User: The target is uroporphyrinogen-III synthase from Winkia.

Target sequence: MLAVLTASSDRALARDLARLAPCEVAAAPLTEQVGLPFRLPERDFDWIFFTSARTLQFLGEDGRASVRNSSARIASVGPATTRALHREGLTADLEPANHSAAGLVASLMLLSRPGQNAWLPGSAKAKPTLATGLSNLGITPTRTAVYDTIPVGELPTEYECADVVAITSASAASALADLMVPAPPVVTIGAPSRKAALDAGLTVLDSATEPTAAGLAQSLERVSKKFH

Starting minibinder sequence: SDEEEEDDGGKDLEDVDALMNEPIRDAVVAEMKARPGPLELLAEMKARRLANNPNLTPEELKKVDDNFQEALDMYLASQ

Predicted complex (target, then binder):
């Protein structure tokens, strides 16, 4: 059985899955990020939120310089984003214990005031969760799409003989359905990717119980019994 | 890696309600565990929610009270 993971082969997830899985594992992403034209907001903010290191990349030097020159406090979703900020000479003033939009909102419940303004540079595909939560706190969000996530232009050769695909995101599920007709059956890393795979018409054989390489390896083990 | 990934197939990012309904409660308990003065923190969070939402109906007020009580109960059970 050949399983193909929808992530880059140089990520820890790919290396760990190849080590743990009961089958041969290849890895190649089905999506890519593209920069979008955007305008820097012409107002001052009390907060700037970063939910991905990709945002820093696609802000460009002018965008990163604007952040460095701002008096806004910086909120980071978690440690990898905080490390990316540090590499750009920035410091996160806030990092939630729960590394999610809900964690950011919970942290801001303590540290913010009604009437504050927040800048949310990020993906064109960002869910409204953070912006809605901030609005409910009386914090006015300004969203700026600085990149988008789109399907790769051509099916990676790793997928040509795939028996099963391990889906790591909603966008990867949609991309698989678009790039391969018929698509192989899938296992999914979690509930959001499972829902997206079903909505895209993919055959979902199993979903990991934890969003980890170990969780995916256990899913592949359960599925591999069908390939004796 | 950590991420608020727009595309990550990891945990489902539930709609967040500043009135602390069920989807946000686990995140609040996590902040309480990570910070000094967790009981004062929760009381301040509740006070700020009510101040930001002055026109709640009696039913909505009861829901807020119940949700904050559940967060307290979950925190205490975790000690």

Advisor: All structures and effects on binding described here are computed, with none measured in an experiment.

User: What does arginine in place of the binder's Asn53 do?

Advisor: This mutant scores below the starting design. Asn53 sits in a loop and only grazes the target's Asn136. With the longer, positively charged arginine, no bound arrangement is predicted with confidence, so the cause is unclear.

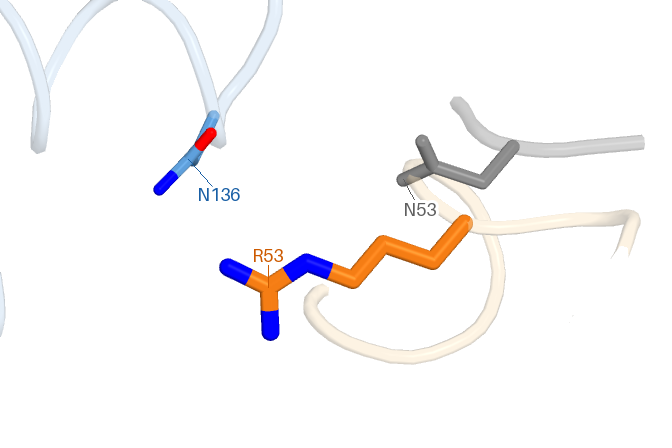
Arginine (orange) in place of the binder's Asn53 (gray), with the target's Asn136 in blue. The close-ups each come from a single predicted structure, whose polar contacts are dashed; the text follows the consensus of the predictions, so the two can differ.

User: And glutamine in place of Ala27?

Advisor: It is computed to be unfavorable relative to the start. Ala27, in the binder's first helix, rests against the target's Asn98 and Ala102, whereas the mutant cannot be placed reliably. A spot that suits a methyl group may lack room for glutamine.

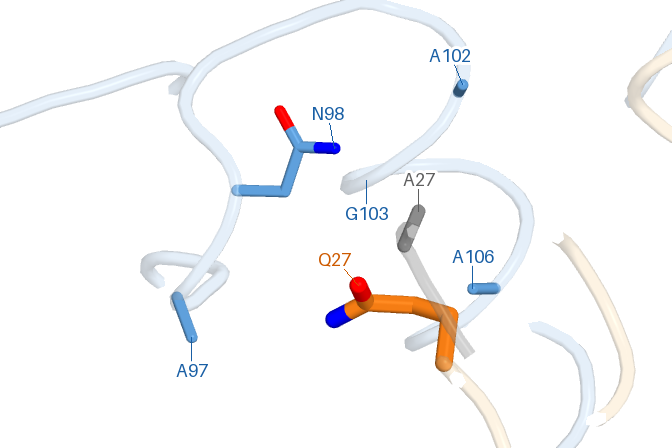
Glutamine in place of Ala27, with the target's Ala97, Asn98, Ala102, Gly103 and Ala106.

User: How does phenylalanine in place of Leu41 fare?

Advisor: It scores below the start. Leu41, in the binder's second helix, lies against the target's Leu110, and phenylalanine leaves the binding mode uncertain. Both side chains are hydrophobic, which suggests that the ring's size or shape is the problem.

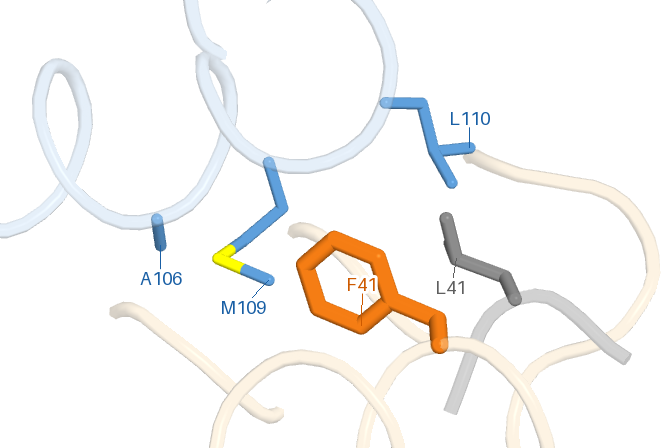
Phenylalanine in place of Leu41, with the target's Ala106, Met109 and Leu110.

User: What about arginine in place of Lys11 together with alanine in place of Val28?

Advisor: The pair is computed to be unfavorable, so the start remains the running best. The binder's loop residue Lys11 brushes the target's Pro192, while Val28, in the first helix, lightly touches the target's Ala106 and Met109. The mutant has no dependable modelled complex. Trimming valine might remove useful nonpolar surface, but neither mutation is tested alone.

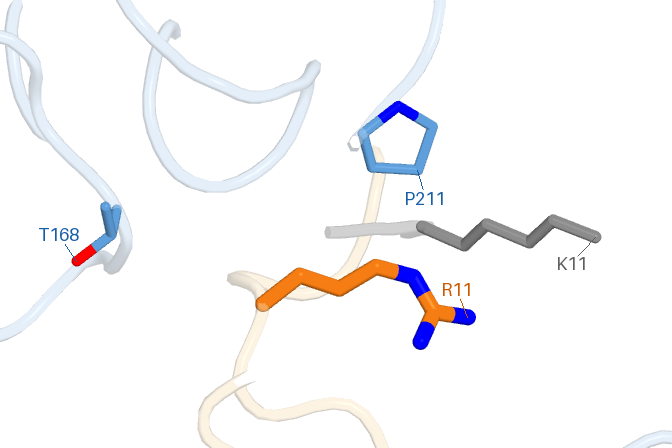
Arginine in place of Lys11, with the mutant laid onto the earlier design's pose and the target's Thr168 and Pro211 drawn.

User: What happens with alanine in place of Met45?

Advisor: This mutant scores far above the start and becomes the running best. Met45, in the binder's second helix, contacts the target's Met109, while alanine there meets both Met109 and Leu110. The binder shifts, bringing its Met20, Val28 and Glu31 against the target's Met109, Ala106 and Leu110, respectively. In exchange, its Asp2 loses packing and a backbone hydrogen bond with the target's Ala80, and its Leu41 comes off the target's Leu110. A plausible reading is that methionine is too bulky here, and alanine lets the binder's helices settle around this hydrophobic stretch of target helix.

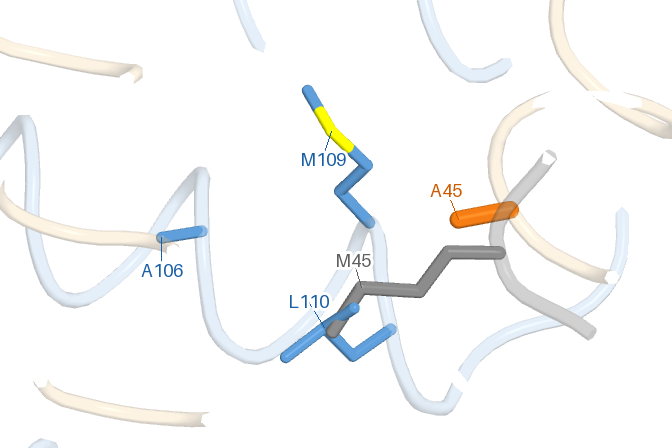
Alanine in place of Met45, with the target's Ala106, Met109 and Leu110.

User: With Ala45 carried forward, what does glycine in place of Asp15 do?

Advisor: It scores about level with the running best and is not kept. Neither residue at this loop position holds a steady contact with the target. The binder moves and its Ala18 meets the target's Asn136, to no evident benefit.

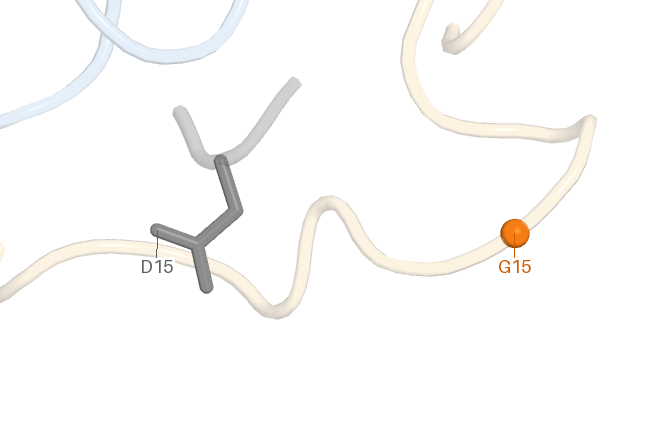
Glycine in place of Asp15, with the old binder laid onto the new pose and no target residue near enough to draw.

User: And tyrosine in place of Arg49?

Advisor: The mutation is computed to be favorable and joins the running best. At this position in the second helix, arginine and tyrosine alike only skim the target's Asn136. The binder repositions, and its Glu31 stops leaning on the target's Pro96 and Ala106. These contacts do not explain the gain.

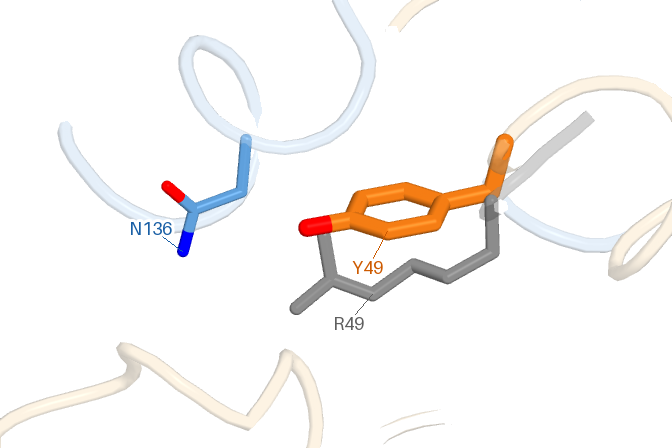
Tyrosine in place of Arg49, with the target's Asn136.

User: How about aspartate in place of Glu4?

Advisor: Its computed effect is about neutral, so Glu4 stays. That loop residue has no lasting contact with the target, and the shorter aspartate, with the same charge, just reaches the target's Ala80 and Thr81. Elsewhere, the binder's Arg48 gains contact with the target's Arg113.

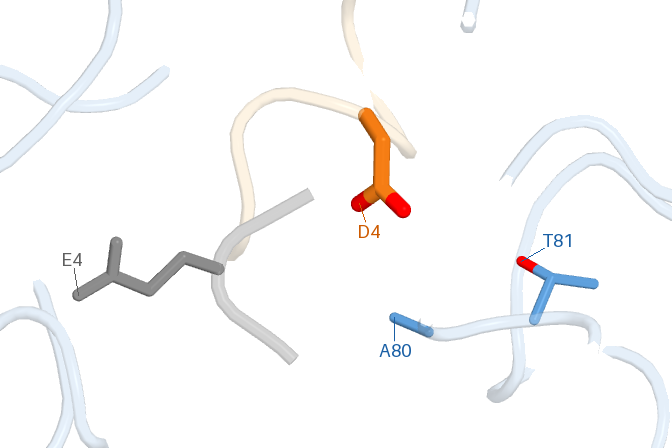
Aspartate in place of Glu4, with the old binder laid onto the new pose and the target's Ala80 and Thr81 drawn.

User: What comes of leucine in place of Asn52 along with phenylalanine in place of Asn67?

Advisor: Together they score above the running best, and both are carried forward. In the second helix, Asn52 contacts the target's Pro114, while leucine covers both Pro114 and Leu137. In the third helix, Asn67 has no steady partner on the target, but phenylalanine reaches the target's Met109.

The binder also shifts. Its Leu19 settles on the target's Asn136 and Leu137 and its Leu41 returns to the target's Leu110, while its Leu13 and Met20 leave the target's Thr129 and Met109, respectively. Replacing polar amides with hydrophobic side chains probably buries more of this nonpolar surface, though the credit cannot be divided between the mutations.

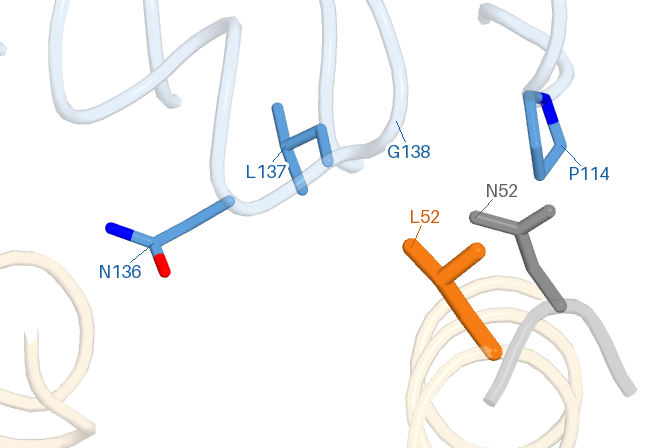
Leucine in place of Asn52, with the target's Pro114, Asn136, Leu137 and Gly138.

User: What does alanine in place of Gly9 do?

Advisor: The mutant scores about the same as the running best and is set aside. The loop glycine has a glancing contact with the target's Lys127, and alanine finds no consistent partner for its added methyl group.

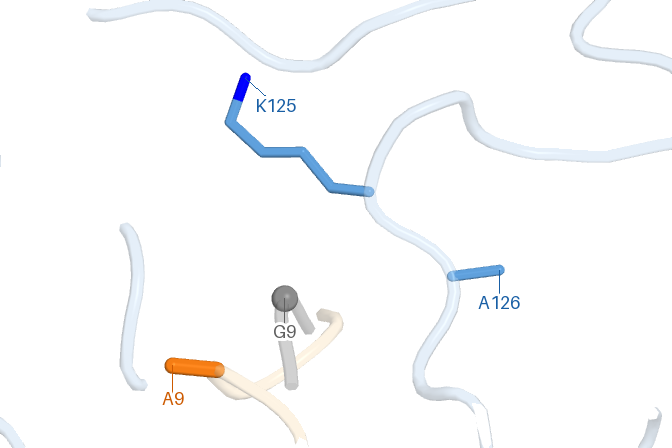
Alanine in place of Gly9, with the target's Lys125 and Ala126.

User: And tyrosine in place of Glu5 combined with serine in place of Glu31?

Advisor: This combination scores far below the running best and is dropped. The binder's Glu5, in a loop, only grazes the target's Thr51. Its Glu31, in the first helix, hydrogen bonds to the target's Ser107 and the backbone of Ala97, and lies against the target's Ser107 and Leu110. No trustworthy placement emerges for the mutant. Serine is probably too short to bridge those partners, although the tyrosine could also contribute to the loss.

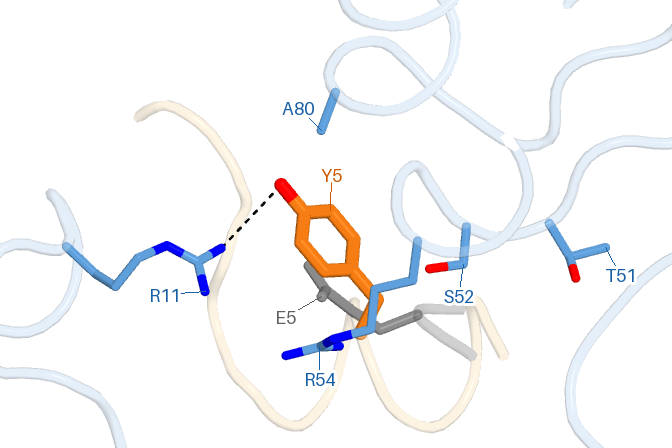
Tyrosine in place of Glu5, with the target's Arg11, Thr51, Ser52, Arg54 and Ala80.

User: What about aspartate in place of Gly9?

Advisor: It is computed to be roughly neutral, and glycine stays. Faint contact with the target's Lys127 gives way to faint contact with its Lys195, and the binder's Asp2 gains a hydrogen bond to the backbone of the target's Ala80. The new negative charge seems too loosely engaged with the lysine to matter.

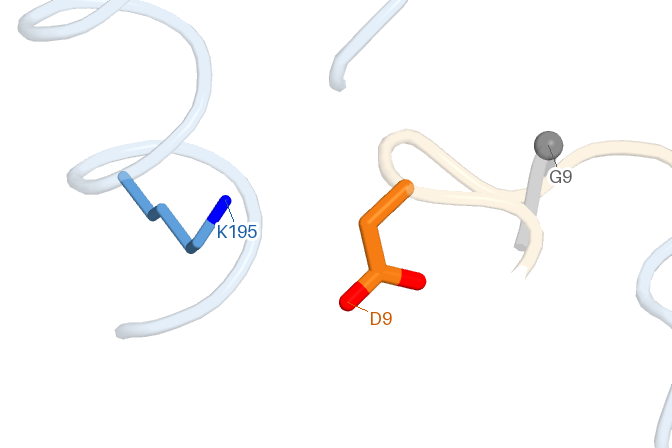
Aspartate in place of Gly9, with the old binder laid onto the new pose and the target's Lys195 drawn.

User: How does asparagine in place of Arg35 compare?

Advisor: It scores on a par with the running best and is not adopted. The binder's loop residue Arg35 lies against the target's Leu111, which the shorter asparagine hardly reaches. Meanwhile, the binder's Asp2 gains hydrogen bonds to the target's backbone at Gly78 and Ala80. The arginine contact may be minor, or its loss may be offset.

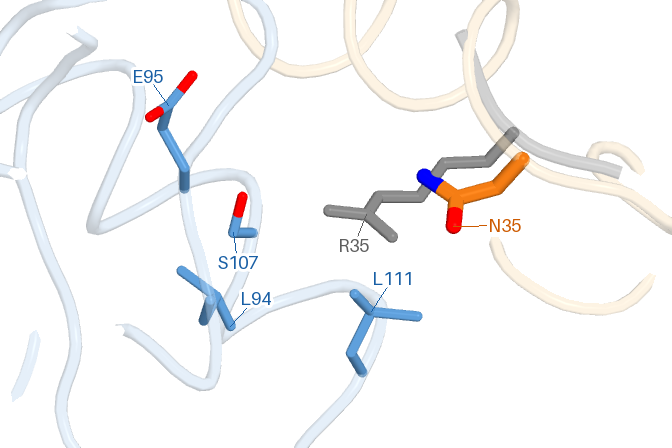
Asparagine in place of Arg35, with the target's Leu94, Glu95, Ser107 and Leu111.

User: And tyrosine in place of Glu14?

Advisor: Predicted binding is essentially unchanged, so the running best stands. The loop glutamate brushes the target's Thr132, and the tyrosine ring finds no stable resting place on the target.

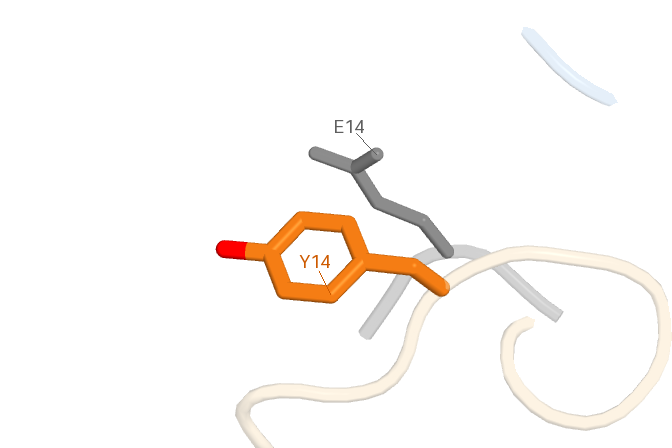
Tyrosine in place of Glu14, with no target residue close enough to show.

User: What happens with serine in place of Pro23?

Advisor: This mutant scores about even with the running best, and proline is retained. Either residue, in the binder's first helix, makes only marginal contact with the target's Ala102, so there appears to be little to gain or lose.

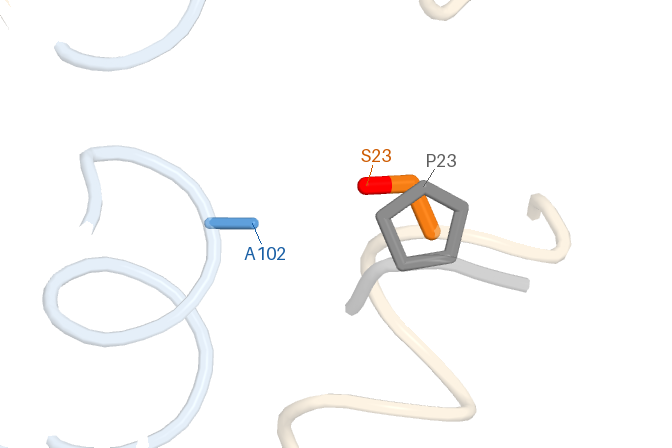
Serine in place of Pro23, with the target's Ala102.

User: What about phenylalanine in place of Asp12?

Advisor: It is computed to make little difference and is not kept. Neither side chain at this loop position engages the target steadily, and a hydrophobic ring presumably adds little without a surface to cover.

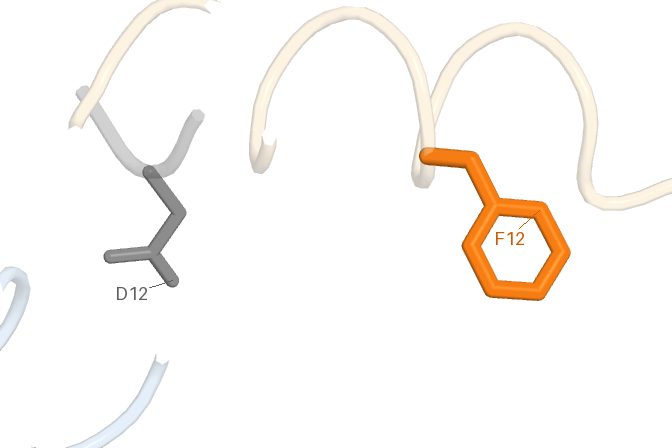
Phenylalanine in place of Asp12, with the old binder laid onto the new pose and no target residue within drawing range.

User: And isoleucine in place of Asp2?

Advisor: The mutant roughly ties with the running best, so aspartate stays. In the running best, this loop residue has no steady target contact, while isoleucine rests on the target's Leu13. The binder's Arg48 also comes near the target's Arg113, another positive charge. These effects may cancel, or both may be small.

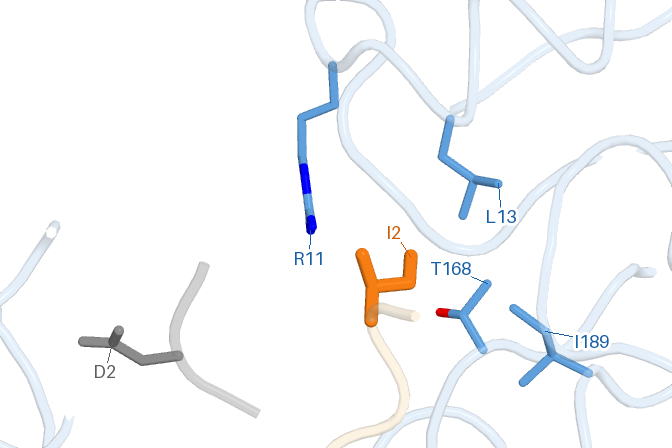
Isoleucine in place of Asp2, with the old binder laid onto the new pose and the target's Arg11, Leu13, Thr168 and Ile189 drawn.

User: Which design is best overall?

Advisor: It is the one with alanine in place of Met45, tyrosine in place of Arg49, leucine in place of Asn52 and phenylalanine in place of Asn67. It scores far above the start, and its interface is predicted with confidence.

Its sequence: SDEEEEDDGGKDLEDVDALMNEPIRDAVVAEMKARPGPLELLAEAKARYLALNPNLTPEELKKVDDFFQEALDMYLASQ

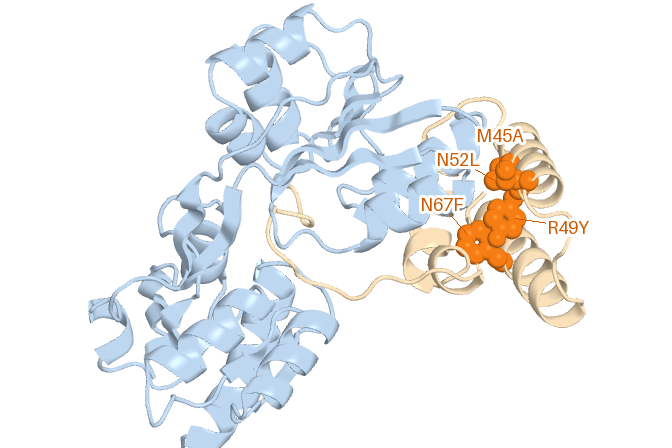
The whole final complex, with the target in pale blue, the binder in pale orange and the side chains that differ from the start as orange spheres.

User: What does this target want from a binder?

Advisor: The predictions favor a close hydrophobic fit along the target helix that carries Met109 and Leu110. The binder's Ile24, Ala27, Val28, Leu41, Ala45, Phe67 and Phe68 cover that helix, while its Leu19 and Leu52 extend the nonpolar contact to the target's Leu137. Size matters, with alanine preferred at binder positions 27 and 45 and leucine at 41. Leu52 and Phe67 are favored as a pair, and Tyr49 is favored without a clear structural reason.

Around this core, the models point to long polar side chains as anchors. The binder's Glu31 hydrogen bonds to the target's Ser107 and Ala97 backbone, and its Arg48 to the target's backbone at Met109, Leu110 and Ser112, although neither is tested alone. The binder's Asp8 also forms a salt bridge with the target's Lys127, but single mutations elsewhere in that opening loop leave predicted binding about the same.

The predictions argue against extra bulk at binder positions 27, 41 and 45, against arginine at 53 and, less certainly because the evidence comes from paired mutations, against shortening Val28 or Glu31.